# Toluene-4-monooxygenase system protein D: mutations at a nanobody interface

The target was toluene-4-monooxygenase system protein D, a bacterial protein, and the binder was a nanobody. Residues are numbered sequentially along each chain shown.

Target sequence: MTLHAKYSGQNDPNEALHNNNVGPVVRAGDVAHAVVEAAEIDNPDKEIIVDDKLAYVRVMAEDELILKRETLEECLGRPFRMQDLEVNLSSFAGQIEMDSDRVRFYFKHHI

Starting nanobody sequence: QVQLQESGGGLVQAGGSLRLSCAASGRKIGIYTLGWYRQAPGKERELVATISNKGDTNYADSVRGRFTIARDNAKNTVYLQMNSLNPEDTAVYYCNAAREKRYLGTTDNYWGQGTQVTVSS

Co-folded model of the target and the binder:
Amino acid sequence: MTLHAKYSGQNDPNEALHNNNVGPVVRAGDVAHAVVEAAEIDNPDKEIIVDDKLAYVRVMAEDELILKRETLEECLGRPFRMQDLEVNLSSFAGQIEMDSDRVRFYFKHHI
Amino acid sequence: QVQLQESGGGLVQAGGSLRLSCAASGRKIGIYTLGWYRQAPGKERELVATISNKGDTNYADSVRGRFTIARDNAKNTVYLQMNSLNPEDTAVYYCNAAREKRYLGTTDNYWGQGTQVTVSS
């Protein structure tokens, strides 16, 4: 089942080839569900795009997507370290910055 | 998984004030919308006030301007300050924590056992 959590599109086919979508691809399961929920909570002004491929869930936003450890922990209802995200992270789009408190996916605009 | 415990109810004279507290345990409530509801004898439970995870508040018309909901996520607690009480405010007051999981299409919804508020004239 493919879900479109939000839709924001332009009708220009050429612009679709230049998307700035960033974010993780996460192994299906409770961590993936927490990632979707935390993406919405930690990025309240972003449209969150979710593409569920059964074994993996792709979660994206334009330009930047932040996931905070505390939010993920609250969504899961159990202790959570950013390393626990890493073991569930299959791939990602964009650039990644991770520390013990959060992960940030971002699009690197070339000058 | 979330347990909610209300306190602070009791008997108060009309025009008086009470502050209700609701302590949560089991998990942190920072991502929840918290609320107070009340039920008078023979009536259905009705919304009194809510406060979202972002701090946005909503009040029933009957209490607007008299009641204030507040949350303290560090203490895992939500409060209801009730001022200018009148006998029509007499009810059992219930704490609620709700969380919409839009991706899953489900809602977590937890209720306390209630605390009696009685306003005498």
């Amino acid at each position: 089942m493919t879900l479109h959590a939000k839709y924001s599109g332009q009708n220009d086919p050429n612009e679709a080839l230049h998307n700035n979508n960033v974010g993780p691809v996460v192994r299906a399961g409770d961590v993936a569900h927490a990632v979707v929920e935390a993406a919405e909570i930690d990025n309240p002004d972003k449209e969150i795009i979710v593409d569920d491929k059964l074994a993996y869930v792709r979660v994206m936003a334009e330009d930047e997507l932040i996931l905070k450890r505390e939010t993920l922990e609250e969504c899961l209802g159990r202790p959570f370290r950013m390393q626990d995200l890493e073991v569930n992270l299959s791939s990602f789009a964009g650039q990644i910055e991770m520390d013990s408190d959060r992960v940030r996916f971002y699009f690197k605009h070339h000058i | 998984q979330v347990q909610l415990q209300e306190s602070g109810g009791g008997l108060v004279q009309a025009g008086g004030s009470l502050r209700l507290s609701c302590a949560a345990s089991g998990r942190k409530i920072g991502i929840y919308t918290l609320g107070w509801y009340r039920q008078a004898p023979g009536k259905e439970r009705e919304l009194v006030a809510t406060i979202s995870n972002k701090g946005d508040t909503n009040y029933a018309d009957s209490v607007r301007g008299r009641f204030t909901i507040a949350r303290d996520n560090a203490k895992n607690t939500v409060y209801l300050q009730m001022n200018s009480l009148n006998p029509e405010d007499t009810a059992v007051y219930y704490c609620n924590a709700a969380r919409e999981k839009r991706y899953l299409g489900t809602t977590d919804n937890y209720w306390g056992q209630g605390t009696q508020v009685t306003v005498s004239s």

All structures here were modelled, and the effects on binding were predicted by scoring those modelled interfaces, not measured.

## Y103R

The first variant changed one residue in the nanobody's CDR3. In the starting design, Y103 packed on target residues L3, H33, V36 and V50 and hydrogen-bonded to target D52. Y103R exchanged this aromatic side chain for a long, positively charged one.

The mutation was predicted to diminish binding sharply, and the starting design remained the working design. The model gave no reliable placement for R103, so its new contacts are unknown. A likely reason is that a charged side chain suited the largely nonpolar surroundings less well than tyrosine's ring.

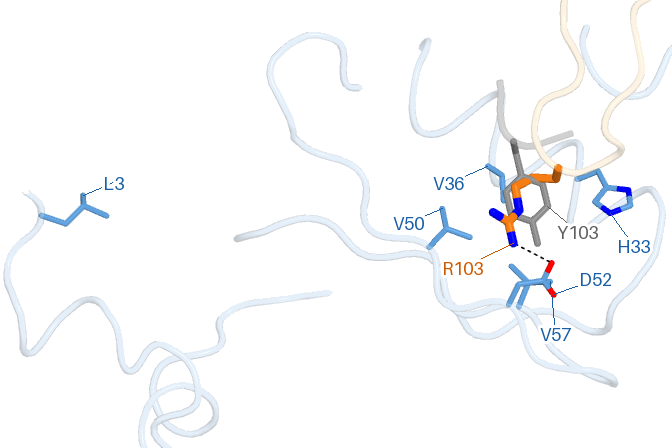
Close-up of Y103R, with the old side chain in gray, the new one in orange and target residues L3, H33, V36, V50, D52 and V57 in blue. Only one of the repeated predictions is pictured each time, with dashes for its possible hydrogen bonds; the text counts only contacts that most of the models share.

## R27P/Y103E

This variant paired a CDR1 mutation with another at position 103. The side chain of R27 hydrogen-bonded to the backbone of target E74 and C75, while Y103 held the contacts described above. R27P removed a charged, polar side chain, and Y103E introduced a negative charge.

The modelled interface deteriorated greatly, and the variant was set aside. Neither new residue could be placed with confidence. Glutamate near target D52 would put two negative charges close together, a plausible source of trouble, but the separate effects of the two mutations cannot be told apart.

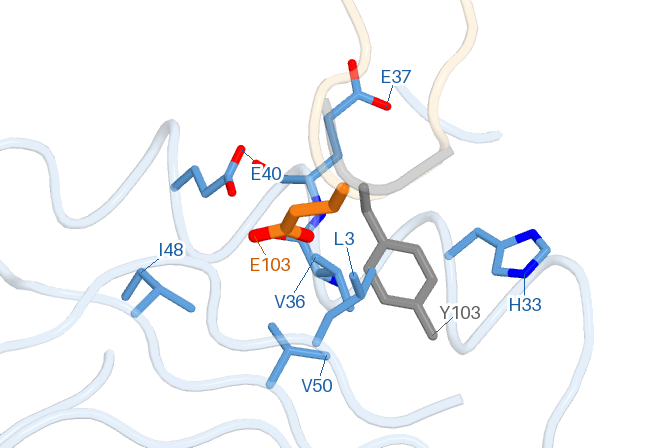
Close-up of Y103E laid onto the earlier design's pose, with target residues L3, H33, V36, E37, E40, I48 and V50.

## I31R/Y103V

In CDR1, the nanobody's I31 packed on target I41, E74 and C75, and its backbone hydrogen-bonded to E74. I31R made that side chain long and charged. Y103V, in CDR3, replaced the tyrosine with a small aliphatic residue.

A large loss of binding was predicted, so the working design stayed unchanged. Again the new contacts could not be read from the model. Valine is nonpolar but lacks tyrosine's aromatic ring and reach, which may have contributed; how much of the loss came from I31R is unresolved.

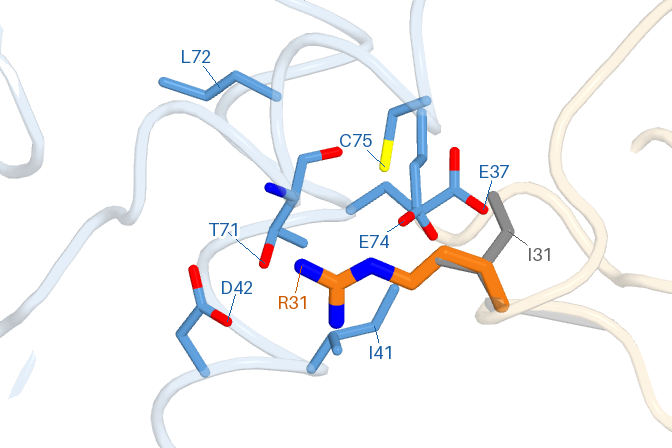
Close-up of I31R laid onto the earlier design's pose, with target residues E37, I41, D42, T71, L72, E74 and C75.

## G30R/K101R

Two positions with little contact were changed together. G30 in CDR1 only grazed target E74, and K101 in CDR3 only grazed target E37. Both became arginine.

This variant was predicted to boost binding strongly and became the working design. R30 hydrogen-bonded to target T71, and both packed on and formed a salt bridge with E74. R101 packed on E37 and formed a salt bridge with it. The backbone hydrogen bond from I31 to E74 was lost. Positive charges meeting acidic target residues probably explain the gain, although the share owed to each arginine is unknown.

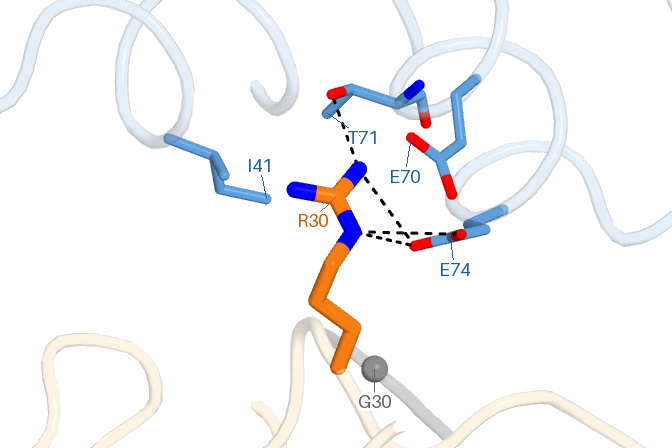
Close-up of G30R, with target residues I41, E70, T71 and E74.

## R99S

R99, in CDR3, formed a salt bridge with target E37, and its side chain hydrogen-bonded to the backbone of target C75 while also packing on that residue. R99S substituted a short, neutral, polar side chain.

The predicted effect was a severe reduction in binding, and R99 was retained. S99 had no dependable modelled position. Serine cannot supply the positive charge that had paired with E37, which is the likeliest reason for the decline.

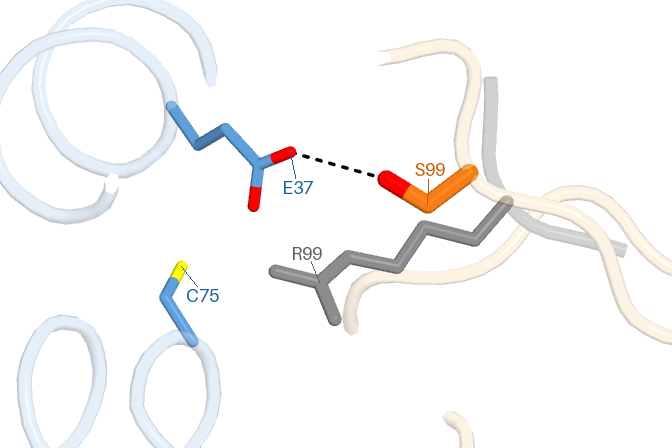
Close-up of R99S, with target residues E37 and C75.

## R99L

The same arginine, with its links to target E37 and C75, was next replaced by leucine, which is larger than serine but nonpolar.

The modelled interface deteriorated, though less drastically than with serine, and the mutation was not kept. L99 made no lasting contact with the target. Elsewhere, R30 packed on and formed a salt bridge with target E70, and the side chain of R101 hydrogen-bonded to the backbone of C75. These gains did not make up for the loss, which probably reflects the missing charge at position 99.

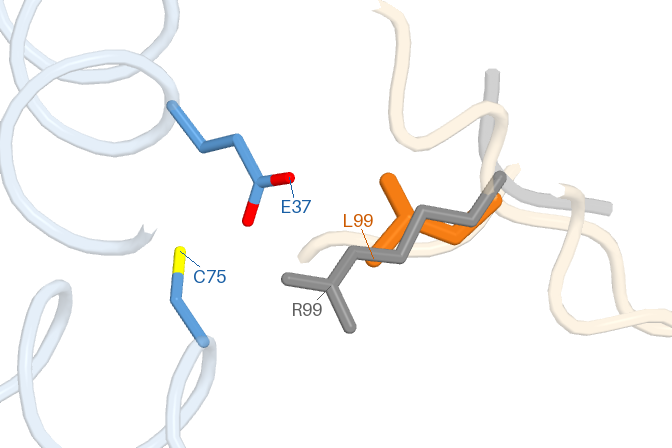
Close-up of R99L, with target residues E37 and C75.

## K28H/R102A

K28 in CDR1 packed on target E74, and R102 in CDR3 made only slight contact with target E40. K28H kept a polar ring at the first position; R102A cut the second side chain down to a small, neutral one.

Binding was predicted to fall steeply, and neither mutation was carried forward. H28 still packed on E74, while A102 merely brushed target L3. Loss of the positive charge near E40 may have mattered, but the paired mutations prevent a firm assignment, and the few contacts that changed hardly account for so large a drop.

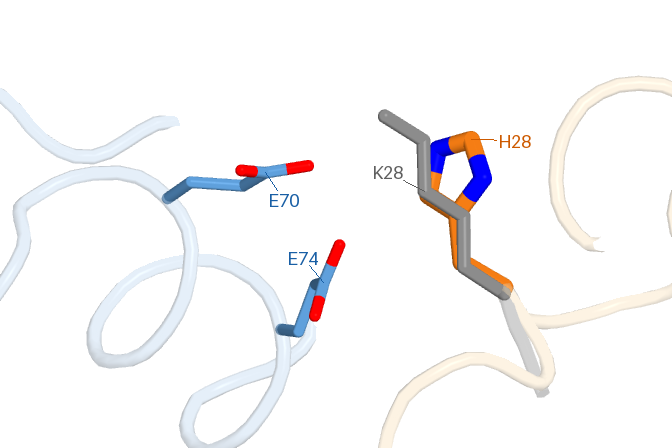
Close-up of K28H, with target residues E70 and E74.

## R99I

Position 99 was then tested with isoleucine, another nonpolar residue, in place of the arginine that engaged target E37 and C75.

The predicted loss was large, and the working design did not change. I99 found no stable partner on the target. Y103 gained packing on target V57, but R101 no longer packed on E37. The absence of a positive charge again offers a likely reason, though it does not explain why isoleucine fared worse than leucine.

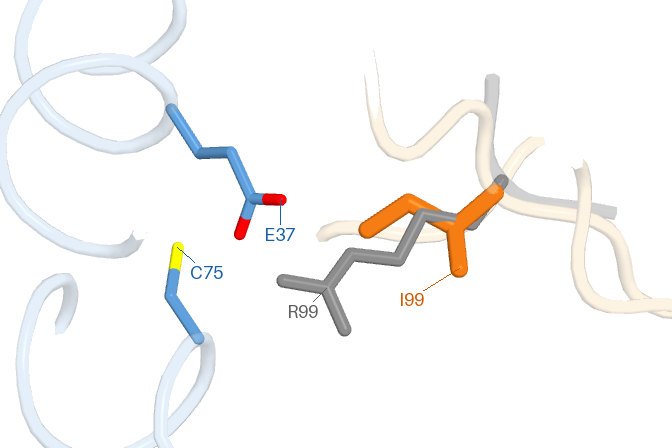
Close-up of R99I, with target residues E37 and C75.

## R99N

Asparagine was also tried at position 99. It is polar, like arginine, but shorter and uncharged, so this variant tested whether polarity alone could stand in for the contacts to target E37 and C75.

It could not, according to the model: binding was predicted to diminish markedly, and arginine stayed. N99 made no persistent contact with the target. Its shorter reach and lack of charge are the probable causes.

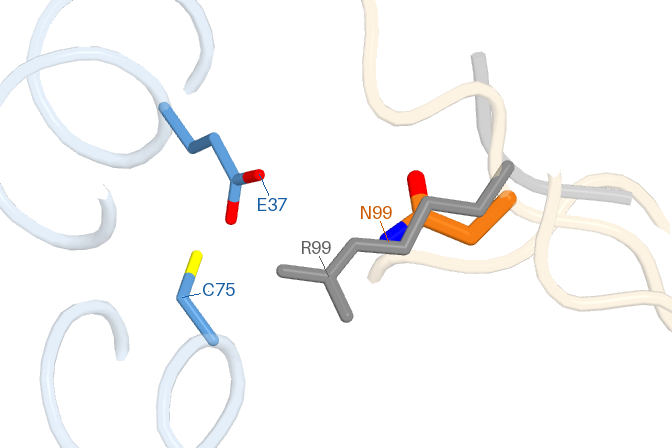
Close-up of R99N, with target residues E37 and C75.

## L104P

L104, near the tip of CDR3, packed on target H33. L104P exchanged it for a more compact nonpolar residue.

The variant was predicted to boost binding, and P104 entered the working design. The new proline also packed on H33, so the direct contact does not explain the gain. Around it, K28 formed a salt bridge with target E74, while R102 packed on E40 and its side chain hydrogen-bonded to the backbone of I48. In exchange, R30 lost its packing on E74, R99 its packing on C75 and R101 its salt bridge with E37. The improved placement of R102 may have helped.

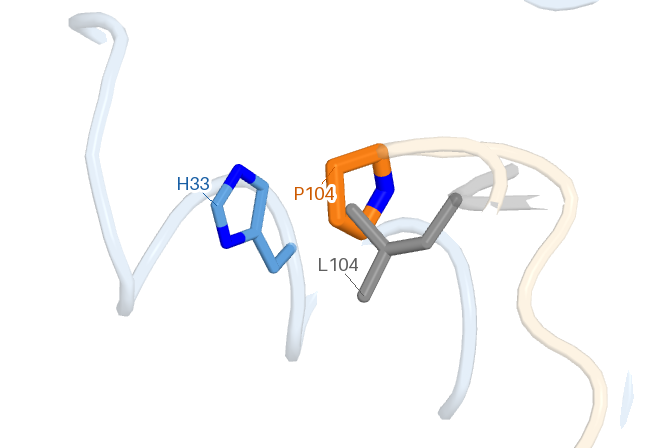
Close-up of L104P, with target residue H33.

## R27Q/I31K

Two CDR1 residues changed here. In the working design, R27 lightly touched target E74, C75, L76 and G77, and I31 packed on I41, E74 and C75. R27Q removed a charge, whereas I31K added one.

The modelled interface became far worse, and both original residues were kept. No trustworthy contacts were available for Q27 or K31. Placing a charged lysine where isoleucine had packed beside target I41 may have been costly, but R27Q could also have contributed.

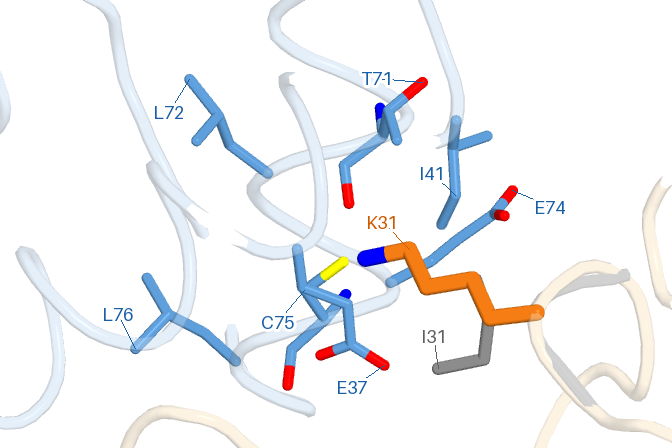
Close-up of I31K laid onto the earlier design's pose, with target residues E37, I41, T71, L72, E74, C75 and L76.

## Y103L

By this stage, Y103 packed on target A32, H33, V36, D52 and V57. Y103L kept a sizeable nonpolar side chain but removed the aromatic ring and the hydroxyl group.

Even so, a pronounced loss of binding was predicted, and tyrosine was retained. L103 still packed on H33, V36, D52 and V57, but not on A32. R99 gained packing on E37, while R101 lost its packing there and P104 lost its contact with H33. Leucine's nonpolar bulk was apparently no substitute for tyrosine's aromatic, partly polar side chain.

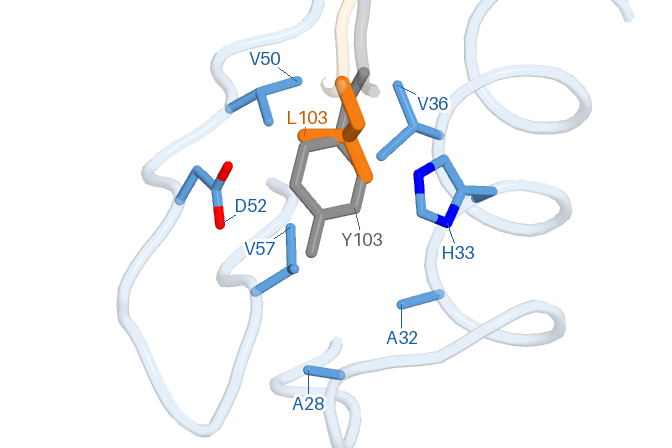
Close-up of Y103L, with target residues A28, A32, H33, V36, V50, D52 and V57.

## K54Q

This mutation moved to CDR2, where K54 packed on target P44. K54Q replaced a positively charged side chain with a neutral, polar one.

Binding was predicted to improve, and Q54 joined the working design. Its side chain hydrogen-bonded to the backbone of target I41 and preserved the packing on P44. The salt bridge between K28 and E74 disappeared. The added hydrogen bond is the most likely source of the benefit.

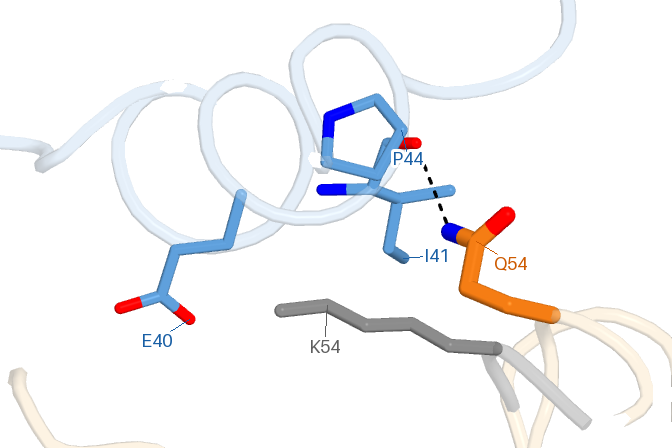
Close-up of K54Q, with target residues E40, I41 and P44.

## R30G/Q54G

This variant stripped the side chains from two positions. R30 hydrogen-bonded to and packed on target T71 and formed a salt bridge with E74; Q54 hydrogen-bonded to the backbone of I41 and packed on P44. Both became glycine.

The modelled interface deteriorated severely, so R30 and Q54 remained. G30 only skimmed E74, and G54 had no sustained target contact. Glycine could not replace the lost side-chain interactions, though the pairing leaves their relative importance open.

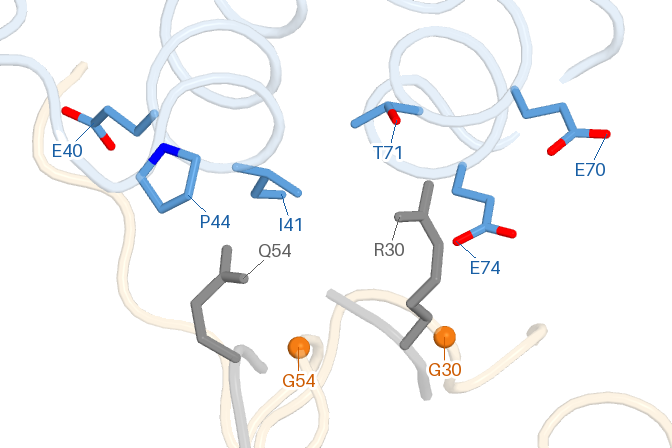
Close-up of R30G/Q54G, with target residues E40, I41, P44, E70, T71 and E74.

## R102G

In the working design, R102 packed on target V36, E40 and V50, formed a salt bridge with E40 and hydrogen-bonded through its side chain to the backbone of I48. R102G removed all of that side chain.

The prediction was a substantial loss of binding, and R102 was kept. G102 made only faint contact with H33, V36 and E37. R99 gained packing on C75, but R101 lost packing on E37, and Y103 lost packing on A32 and V36. With no second mutation involved, the result points to the missing size and charge at position 102.

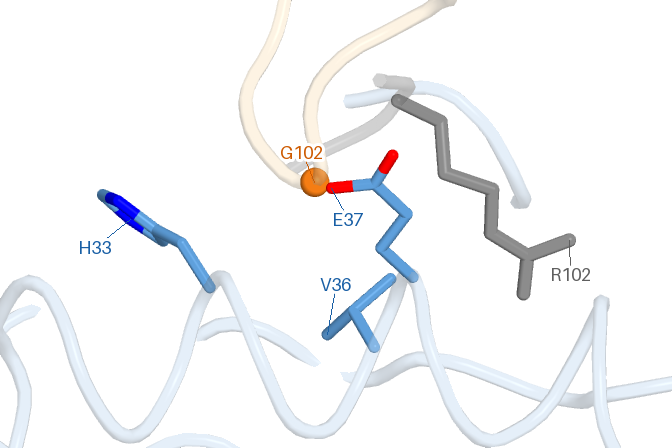
Close-up of R102G, with the old binder laid onto the new pose and target residues H33, V36 and E37.

## R30L

R30, with its contacts to target T71 and E74, was changed alone to leucine, which retains some bulk but no charge.

Binding was predicted to weaken considerably, and the mutation was rejected. L30 packed on E70 and T71. K28 gained packing and a salt bridge with E70, and the backbone of R102 hydrogen-bonded to E37. Meanwhile, Q54 lost its hydrogen bond to I41, R101 its packing on E37 and R102 its packing on E40. A nonpolar residue was probably a poor match for this acidic part of the target.

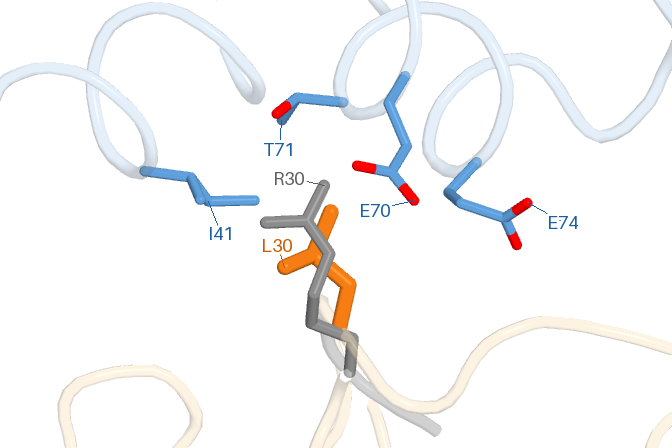
Close-up of R30L, with target residues I41, E70, T71 and E74.

## R102A/P104R

Here a positive charge was removed at one CDR3 position and added at another. R102 made the contacts to V36, E40, I48 and V50 described above, and P104 packed on target H33.

The variant was predicted to bind much less well, leaving the working design in place. A102 only touched the edge of L3. R104 formed a salt bridge with D52, and its side chain hydrogen-bonded to the backbone of L54. Those new polar contacts evidently did not compensate in the model, perhaps because the charge near E40 was gone.

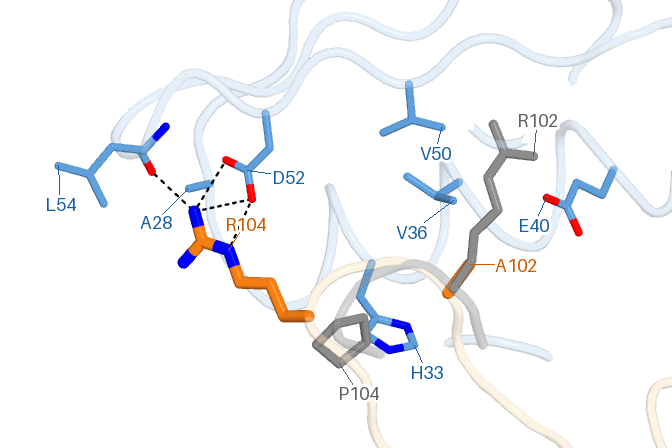
Close-up of R102A/P104R, with target residues A28, H33, V36, E40, V50, D52 and L54.

## P104Q

P104 was next changed alone, from a compact nonpolar residue to a longer polar one. Its partner on the target was H33.

The modelled interface deteriorated, and proline was retained. Q104 still packed on H33, but R101 lost its packing on E37 and Y103 its packing on A32. Glutamine's polarity may have suited this position less well, although the direct contact itself gives no clear explanation.

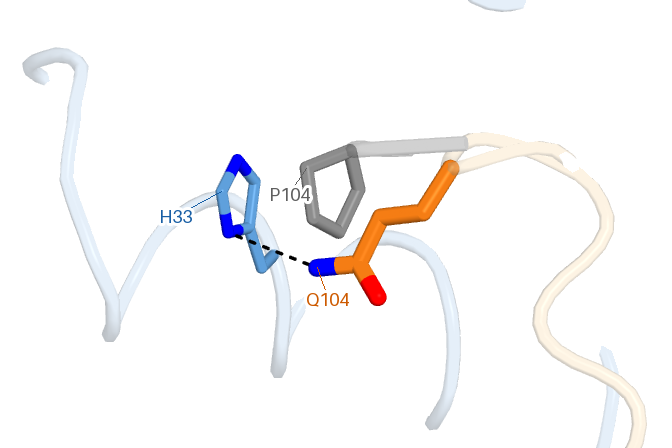
Close-up of P104Q, with target residue H33.

## R99K/R101K

The last variant kept the positive charge at two CDR3 positions but changed its carrier from arginine to lysine. R99 formed a salt bridge with target E37 and hydrogen-bonded through its side chain to the backbone of C75; R101 packed on E37.

Binding was predicted to diminish, and both arginines stayed. K99 packed on E37 and kept a salt bridge with it, but the hydrogen bond to C75 was gone. K101 still packed on E37, while Q54 lost its hydrogen bond to I41. Charge alone therefore seemed insufficient, though the two mutations were not separated.

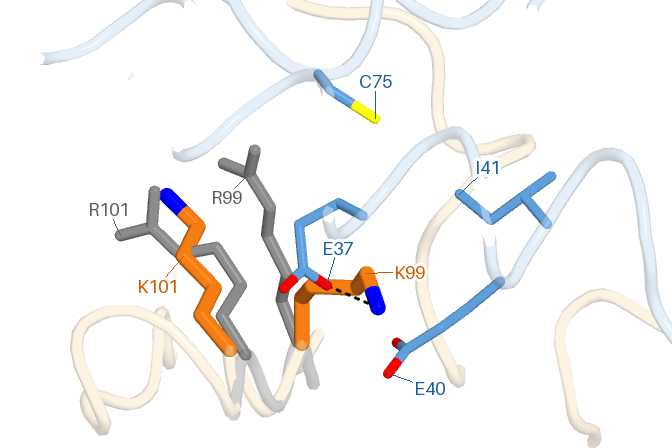
Close-up of R99K/R101K, with target residues E37, E40, I41 and C75.

## Final design

The best design overall carried G30R, K54Q, K101R and L104P, and was predicted to bind far better than the starting nanobody.

Final nanobody sequence: QVQLQESGGGLVQAGGSLRLSCAASGRKIRIYTLGWYRQAPGKERELVATISNQGDTNYADSVRGRFTIARDNAKNTVYLQMNSLNPEDTAVYYCNAARERRYPGTTDNYWGQGTQVTVSS

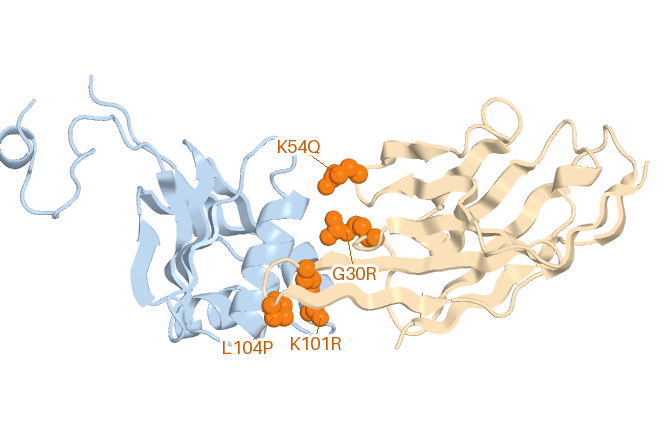
The whole final complex, with the target in pale blue, the binder in pale orange and the side chains that differ from the start as orange spheres.

## What this target wants from a binder

The predictions favored positively charged side chains facing the target's acidic helices. Arginine at position 99 had the broadest support: serine, leucine, isoleucine and asparagine were all predicted to be worse, and lysine also fell short when paired with R101K. Arginine at 102, near E40, was supported by the glycine variant alone and by both pairs containing alanine. At position 30, arginine suited T71 and E74 better than leucine did. Arginine at 101 looked favorable beside E37, but it was only ever tested with a second mutation.

Position 103 called for tyrosine, set among A32, H33, V36, D52 and V57. Arginine and leucine each failed in the model on their own, and glutamate and valine did so in pairs. At 104, compact, nonpolar proline was favored over leucine and glutamine, for reasons the contacts only partly show. At 54, neutral, polar glutamine was favored over lysine, probably through its hydrogen bond to the backbone of I41.

Some advice is less certain. Isoleucine at 31 appeared worth keeping beside I41, and arginine at 27 near E74 and C75, but both were changed only in pairs. K28 was likewise never tested alone. Overall, the predictions advised against removing the arginines that face E37, E40 and E74, against replacing the tyrosine at 103, and against placing a charge at 31.